# Substitutions in a nanobody designed against ribosomal protein bS20

The target was the bacterial small ribosomal subunit protein bS20.

Target sequence: MPNTKSAKKRARQAEKRRIRNRSIRSYTKTMVKKVIKGVDEGIPREELEARIRDAVKAIDKAVSKGVYHRNEGARRKSRLMAYVNKHYKPGEEAA

Starting nanobody, numbered sequentially along the chain: EVQLQASGGGLVQAGGSLRLSCAASRSLSGFKYFGWYRQAPGKQRELVASITNSGSKYYPDSVKGRFAISRDNAENTVYLQMNSLKPEDTAVYYCNTGSRSNREFWGQGTQVTVSS

A model of the two together, with the target as the first chain:
């Protein structure tokens, strides 16, 4: 018979880790979505740069916490910057 | 096209408050965002507040908690409430907007001077 006390402890710890990792992923996705929304809304460059810094920081923290592998973190940052570079059209000064 | 007219600048004591107004020549709803920038002598122009058409607001850390942007669509006017002013807030303040066709329009500046 397996050790029921030890199995229950591992189940509780696994659930705690699952909840924490889900929270970190959700926050990271939210920060990335804020950048994408800002690009689509054409917000000022300084504001977009601040949102980018927050998103990169969130991705790096997710890597540091082991939620993303280092390679996945790098890929997510690269995709974010590719989206920004392709779609961000800051306004031209009118005559 | 839109004309923007910034006003409300002046001389104020450190710790004081001032409200800037940016009047637009047409409806605010035609634009993606409105922003307030400032430029002190010898420094680069910096964004100090913005508000999007959806109402989302942004402030850099240097003014967060002290400055508040708002808009009044009925009056076609955007405001910047500046509280707890410091001598380092001394600058010419400009409002601008970004159109849906990615054109920027800028108002004339209004001088804000904060004495110690």

All structures and binding effects described here came from a prediction model, not from laboratory measurement.

## 1. K32R

The first mutant replaced K32 in the nanobody's CDR1, which rested against target E41, with arginine. Predicted affinity was essentially unchanged, and the starting design remained the current lead. R32 hydrogen-bonded to the backbone of E41, while nanobody R103 lost contact with target A94. Exchanging one long, positive side chain for another apparently offered no net advantage.

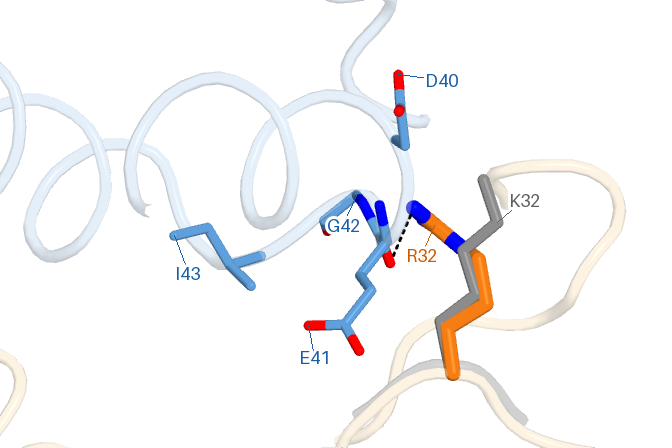
K32R is shown near target D40, E41, G42 and I43, with the old side chain gray, the new one orange and the target blue. The close-ups each come from a single predicted structure, whose polar contacts are dashed; only those that persist from model to model count as bonds in the text.

## 2. E104L

In CDR3, E104 touched target G91 and formed backbone-to-backbone hydrogen bonds with E92 and A94. Leucine here was predicted to boost binding, and this mutant became the current lead.

L104 kept those bonds and lay against G91, E92 and E93. Elsewhere, nanobody K32 gained contact with target G42, and framework residue W106 hydrogen-bonded to target E93. The substitution probably removed repulsion from the two target glutamates while supplying a nonpolar surface to fit along the loop.

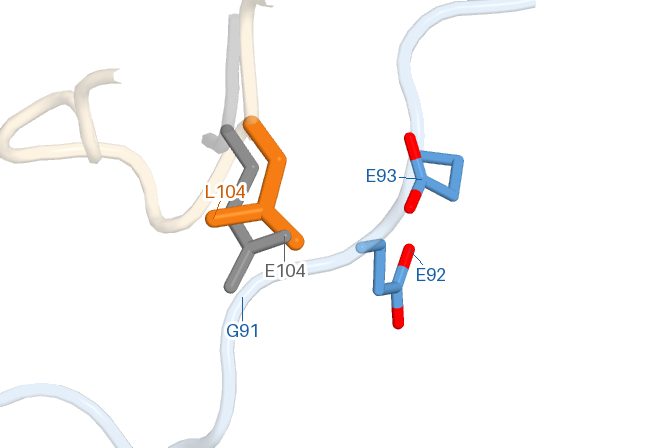
E104L is shown beside target G91, E92 and E93.

## 3. T52I/L104K

This mutant altered T52 in CDR2, which grazed target E41 and I43, and L104, which lined target G91 to E93. It came out far behind the current lead in the prediction, with no reliable binding geometry. Lysine might seem suited to an acidic loop, but it may have fitted less well than leucine. The isoleucine could equally have been responsible.

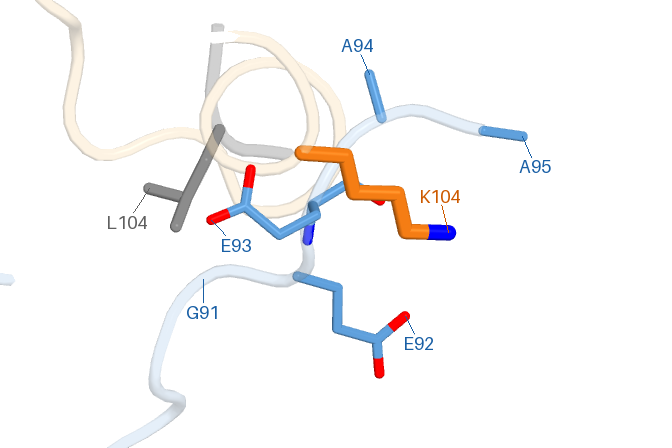
L104K, laid onto the earlier design's pose, is shown with target G91 to A95.

## 4. S54H/L104Y

S54 in CDR2 hydrogen-bonded to target E41, and L104 lay along the target's G91 to E93 stretch. Giving both positions rings had a strongly negative predicted effect, and the model could not place the nanobody with confidence. Histidine may have disrupted the serine's short hydrogen bond, or tyrosine may have been too bulky.

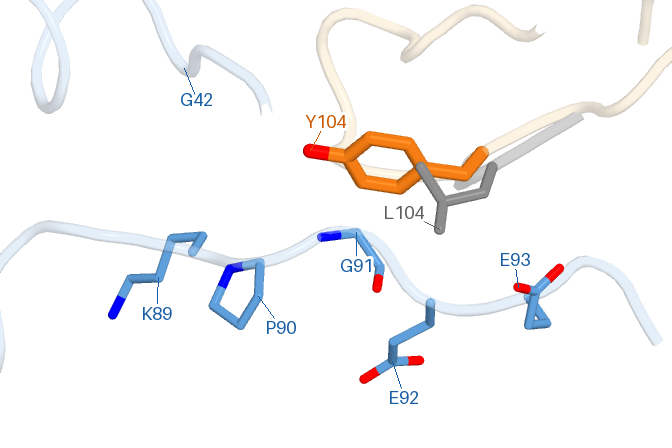
L104Y, superimposed on the earlier design's pose, appears with target G42 and K89 to E93.

## 5. S50L/N102K

S50 in CDR2 touched target P44 and hydrogen-bonded to E47, while N102 in CDR3 touched target K89 and paired its backbone with E92. Predicted affinity decreased sharply when both were replaced, and no dependable pose emerged. Leucine lacks the hydroxyl that serine offered E47, and lysine would bring a positive charge near K89. Either could have contributed.

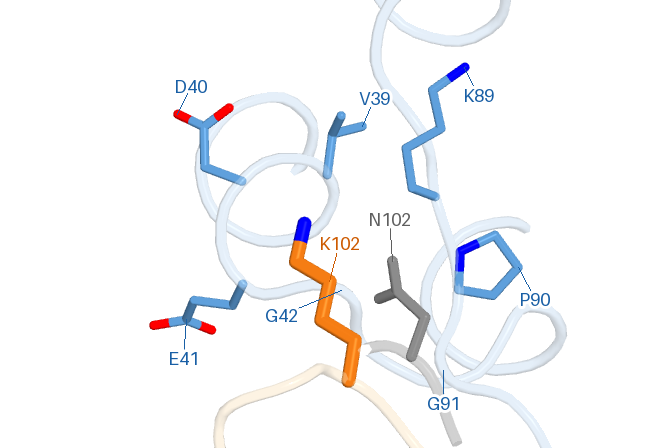
N102K is shown among target V39 to G42 and K89 to G91.

## 6. S56R/R103Y

S56 in CDR2 made only glancing contact with target E41 and R51, and R103 in CDR3 rested on target A94. The double substitution was predicted to diminish binding greatly, leaving the complex poorly defined. These modest contacts did not explain so large a loss, although removing a positive charge near the target's acidic tail may have mattered.

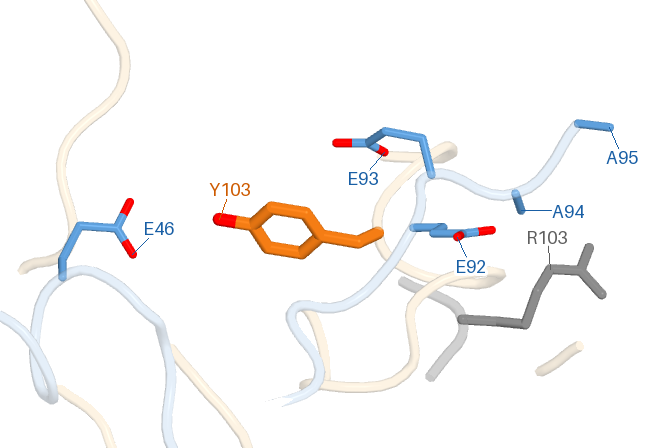
R103Y, placed on the earlier design's pose, is shown with target E46 and E92 to A95.

## 7. S56H/L104G

Here histidine replaced S56, at the fringe of target E41 and R51, and glycine replaced L104, against target G91 to E93. The mutant fell far behind in the prediction and had no trustworthy pose. Glycine removes the leucine's contact surface and may loosen the backbone that pairs with the target, though its effect was not separated from that of histidine.

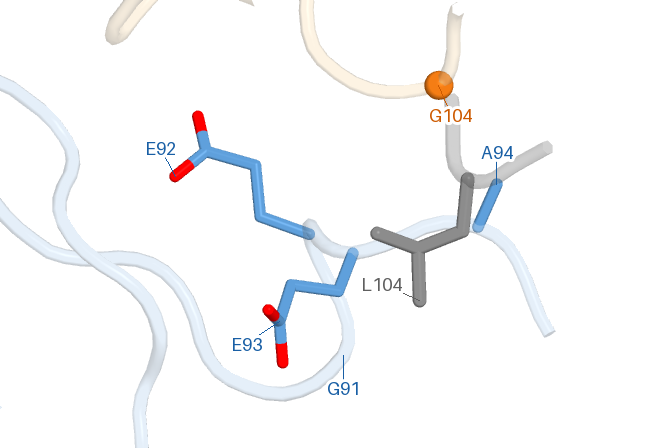
L104G is shown alongside target G91 to A94.

## 8. S50G

This substitution removed the side chain of S50, which met target P44 and hydrogen-bonded to E47. The predicted effect was strongly negative, with no well-defined binding mode. Because serine alone was changed, the result suggested that its small hydroxyl-bearing side chain was important, consistent with the earlier S50L/N102K mutant.

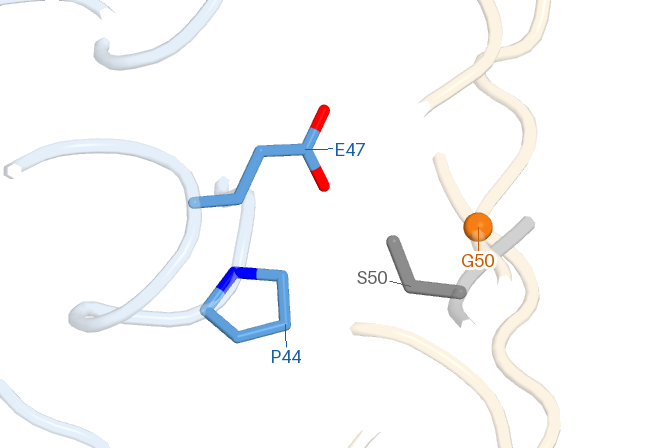
S50G is shown next to target P44 and E47.

## 9. T52H

T52, in marginal contact with target E41 and I43, was changed to histidine. Predicted affinity decreased relative to the current lead.

H52 made contact with I43 and E47 and hydrogen-bonded to E47, and nanobody W106 gained contact with target E93. However, three nanobody-to-target interactions disappeared: K32 with G42, S50 with P44, and the hydrogen bond from S54 to E41. The larger ring probably made its own contacts by displacing those of its neighbors.

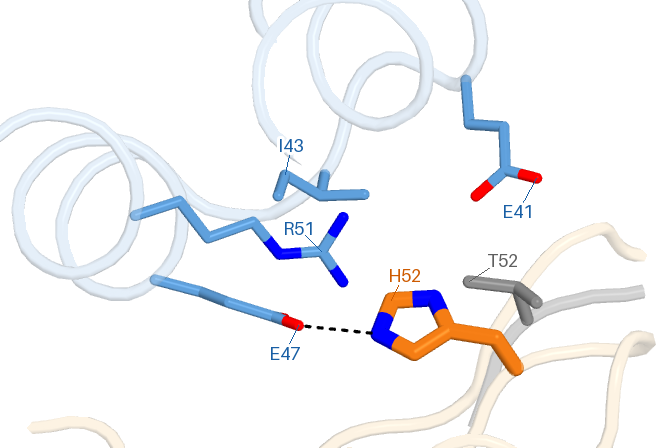
T52H is shown with target E41, I43, E47 and R51.

## 10. Y58G

Y58 in CDR2 lay against E47 and A50 on a target helix. Replacing it with glycine was predicted to diminish binding severely, and the nanobody's placement became uncertain. The likely cause was loss of the broad ring surface that covered this patch, perhaps compounded by a more flexible backbone.

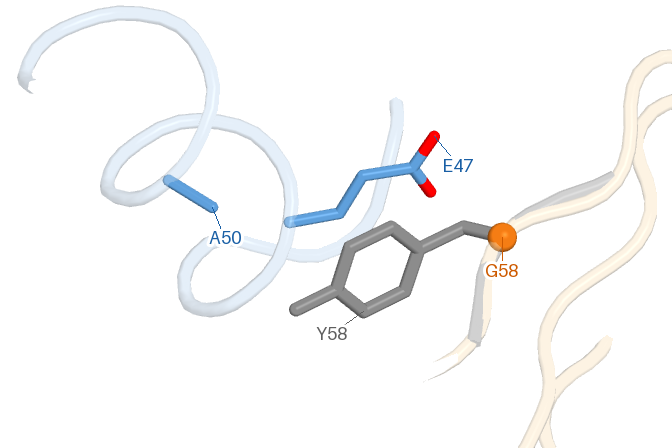
Y58G, laid onto the earlier design's pose, is shown with target E47 and A50.

## 11. Y58D

The same tyrosine, covering target E47 and A50, was next changed to aspartate. This mutant came out far behind in the prediction and also lacked a credible pose. Like glycine, aspartate probably could not replace the ring's surface, and it would additionally set a negative charge beside E47.

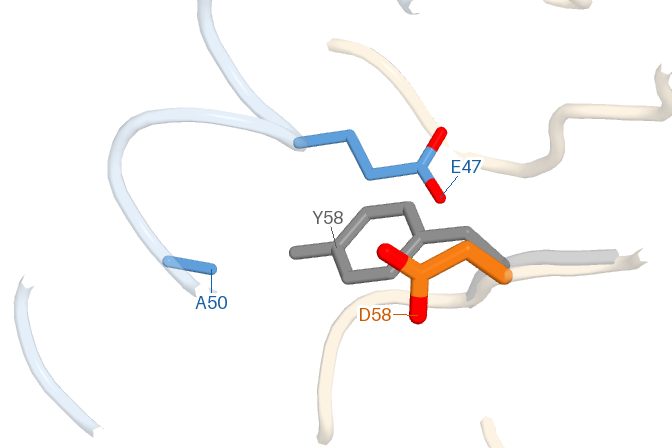
Y58D, overlaid on the earlier design's pose, faces target E47 and A50.

## 12. K32Y/L104N

In the current lead, K32 touched target G42 and L104 ran along target G91 to E93. Substituting both caused a large decrease in predicted affinity, and the model settled on no convincing complex. Asparagine is close to leucine in size but polar, while tyrosine removed a positive charge near target E41. Their contributions could not be distinguished.

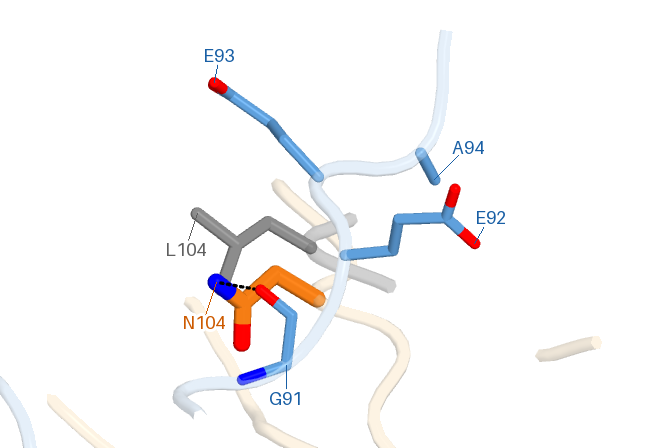
L104N is shown against target G91 to A94.

## 13. Y33F/F105Q

Y33 in CDR1 rested against target P44, and F105 in CDR3 against target A94. The predicted effect of changing both was strongly negative, with the binding geometry unresolved. Phenylalanine preserved the ring at position 33, so the loss may have reflected either the missing hydroxyl there or the missing aromatic surface at position 105.

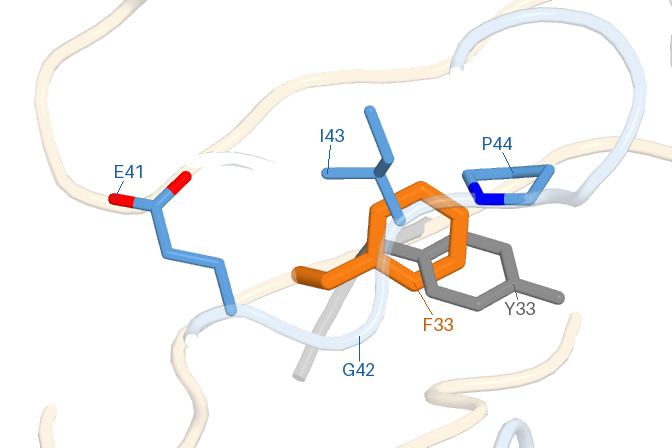
Y33F is shown near target E41 to P44.

## 14. Y33G/L104F

This mutant removed the Y33 ring from target P44 and introduced a ring in place of L104, beside target G91 to E93. It was predicted to diminish binding greatly and yielded no reliable pose. Aromatic rings often stack favorably on proline, so losing Y33 was a plausible cause, but phenylalanine may also have crowded the loop.

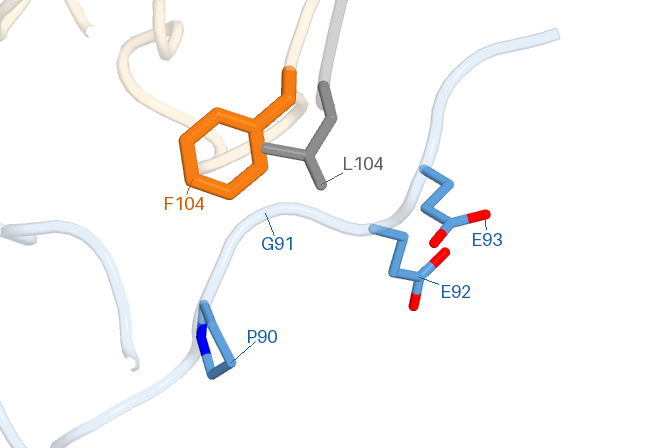
L104F is shown with target P90 to E93.

## 15. Y33Q

Y33, the partner of target P44, was now changed on its own to glutamine. Predicted affinity decreased steeply, and the nanobody could not be positioned with any certainty. This isolated position 33 as important. A flexible amide apparently could not stand in for tyrosine against the proline, although the need for the hydroxyl remained unsettled.

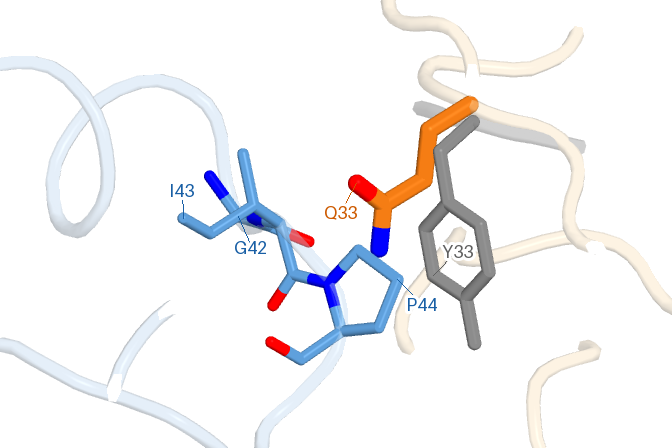
Y33Q, placed on the earlier design's pose, is shown with target G42, I43 and P44.

## 16. Y58F/L104F

Phenylalanine replaced both Y58, on target E47 and A50, and L104, on target G91 to E93. The mutant came out far behind in the prediction, without a dependable pose. Every mutant with a ring at position 104 had now fared poorly, suggesting limited room. Each carried a second substitution, however, and here the Y58 hydroxyl may have mattered.

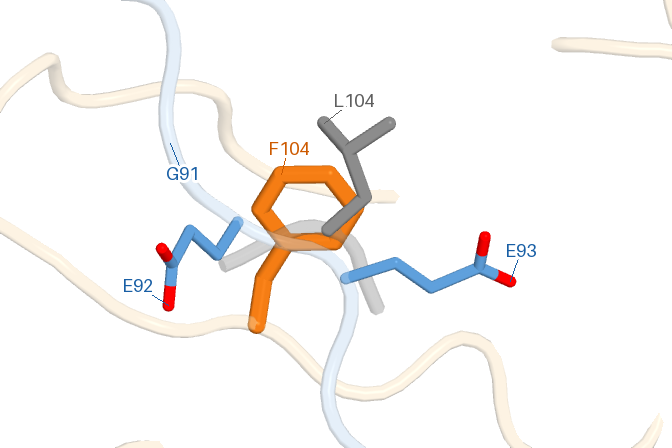
L104F is shown beside target G91, E92 and E93.

## 17. N102G

N102, which touched target K89 and shared a backbone hydrogen bond with E92, was replaced by glycine. The predicted effect was negative.

G102 only brushed target P90, G91 and E92, and the backbone bond was gone. Nanobody R45 gained a salt bridge with target E93, but K32 lost contact with target G42. A side chain can evidently influence a backbone bond, probably by helping hold CDR3 in the right shape.

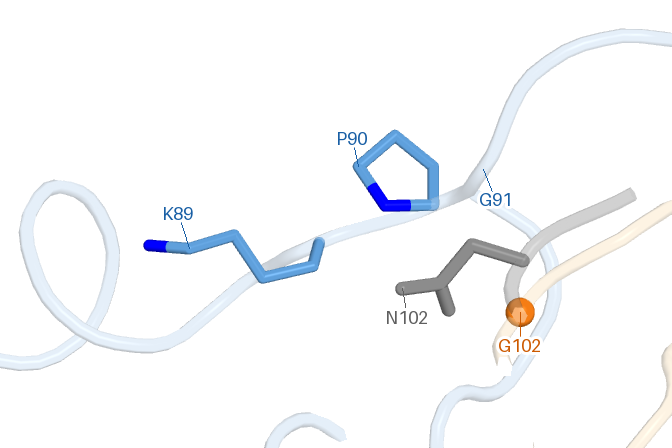
N102G is shown near target K89, P90 and G91.

## 18. G98K/S99T

Neither G98 nor S99, both in CDR3, had a persistent contact with the target. Replacing them increased predicted affinity, and this mutant became the current lead.

K98 hydrogen-bonded to the backbone of target G42 and K89, whereas T99 still made no lasting contact. Nanobody Y33 gained contact with target I43 and L47 with target E47, while K32 lost G42. The long lysine probably helped by bridging two target loops, its amino group suiting their backbone carbonyls. It was not tested alone, so threonine may have contributed through the shape of CDR3.

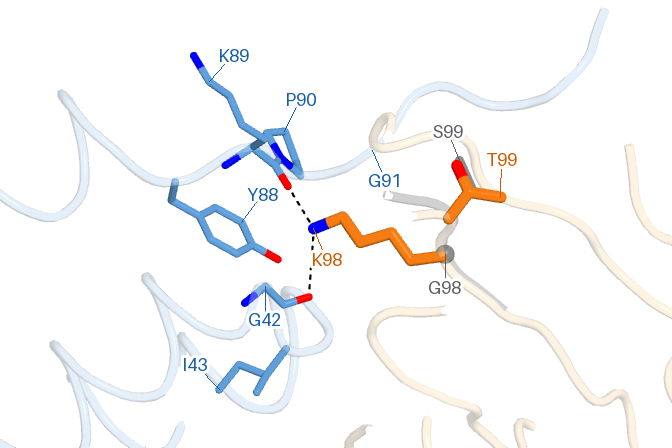
G98K/S99T is shown with target G42, I43 and Y88 to G91.

## What the predictions favor against bS20

The best design carried G98K/S99T/E104L. It came out far ahead of the starting nanobody in the prediction, with moderate confidence in the modelled interface.

Final sequence: EVQLQASGGGLVQAGGSLRLSCAASRSLSGFKYFGWYRQAPGKQRELVASITNSGSKYYPDSVKGRFAISRDNAENTVYLQMNSLKPEDTAVYYCNTKTRSNRLFWGQGTQVTVSS

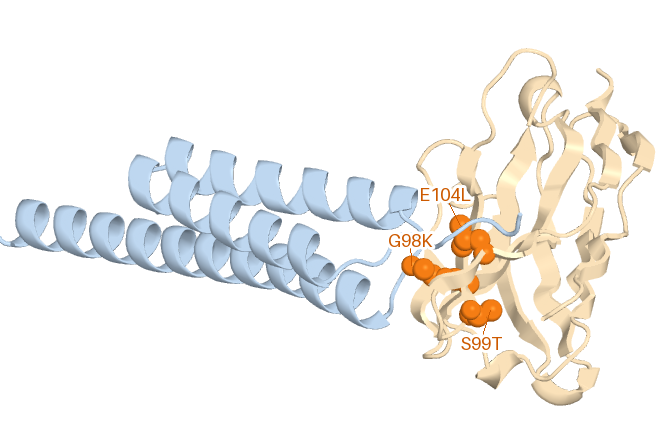
The final complex is shown with the target pale blue, the nanobody pale orange and the substituted side chains as orange spheres.

The predictions favored a binder that gripped two parts of the target. Around target E41 to A50, they favored tyrosine at nanobody position 33 against I43 and P44, tyrosine at 58 against E47 and A50, and a small hydroxyl side chain at 50 to bond with E47. Nanobody S54 bonded to E41 and framework Y37 to E46, while framework L47 lay against P44, E46 and E47, though none of these three was tested alone.

Along the target's K89 to E93 loop, the predictions favored backbone pairing with E92 through nanobody N102 and a medium-sized, nonpolar leucine at 104, with W106 bonding to E93. Lysine at 98, introduced with threonine at 99, linked the two regions through the target's backbone.

The predictions argued against glutamate at 104, histidine at 52, glutamine at 33, aspartate at 58, and glycine at 50, 58 or 102. Lysine, asparagine, glycine and aromatic residues at 104 were also disfavored, but only in double mutants, so leucine was the best-supported choice there without the others being individually excluded.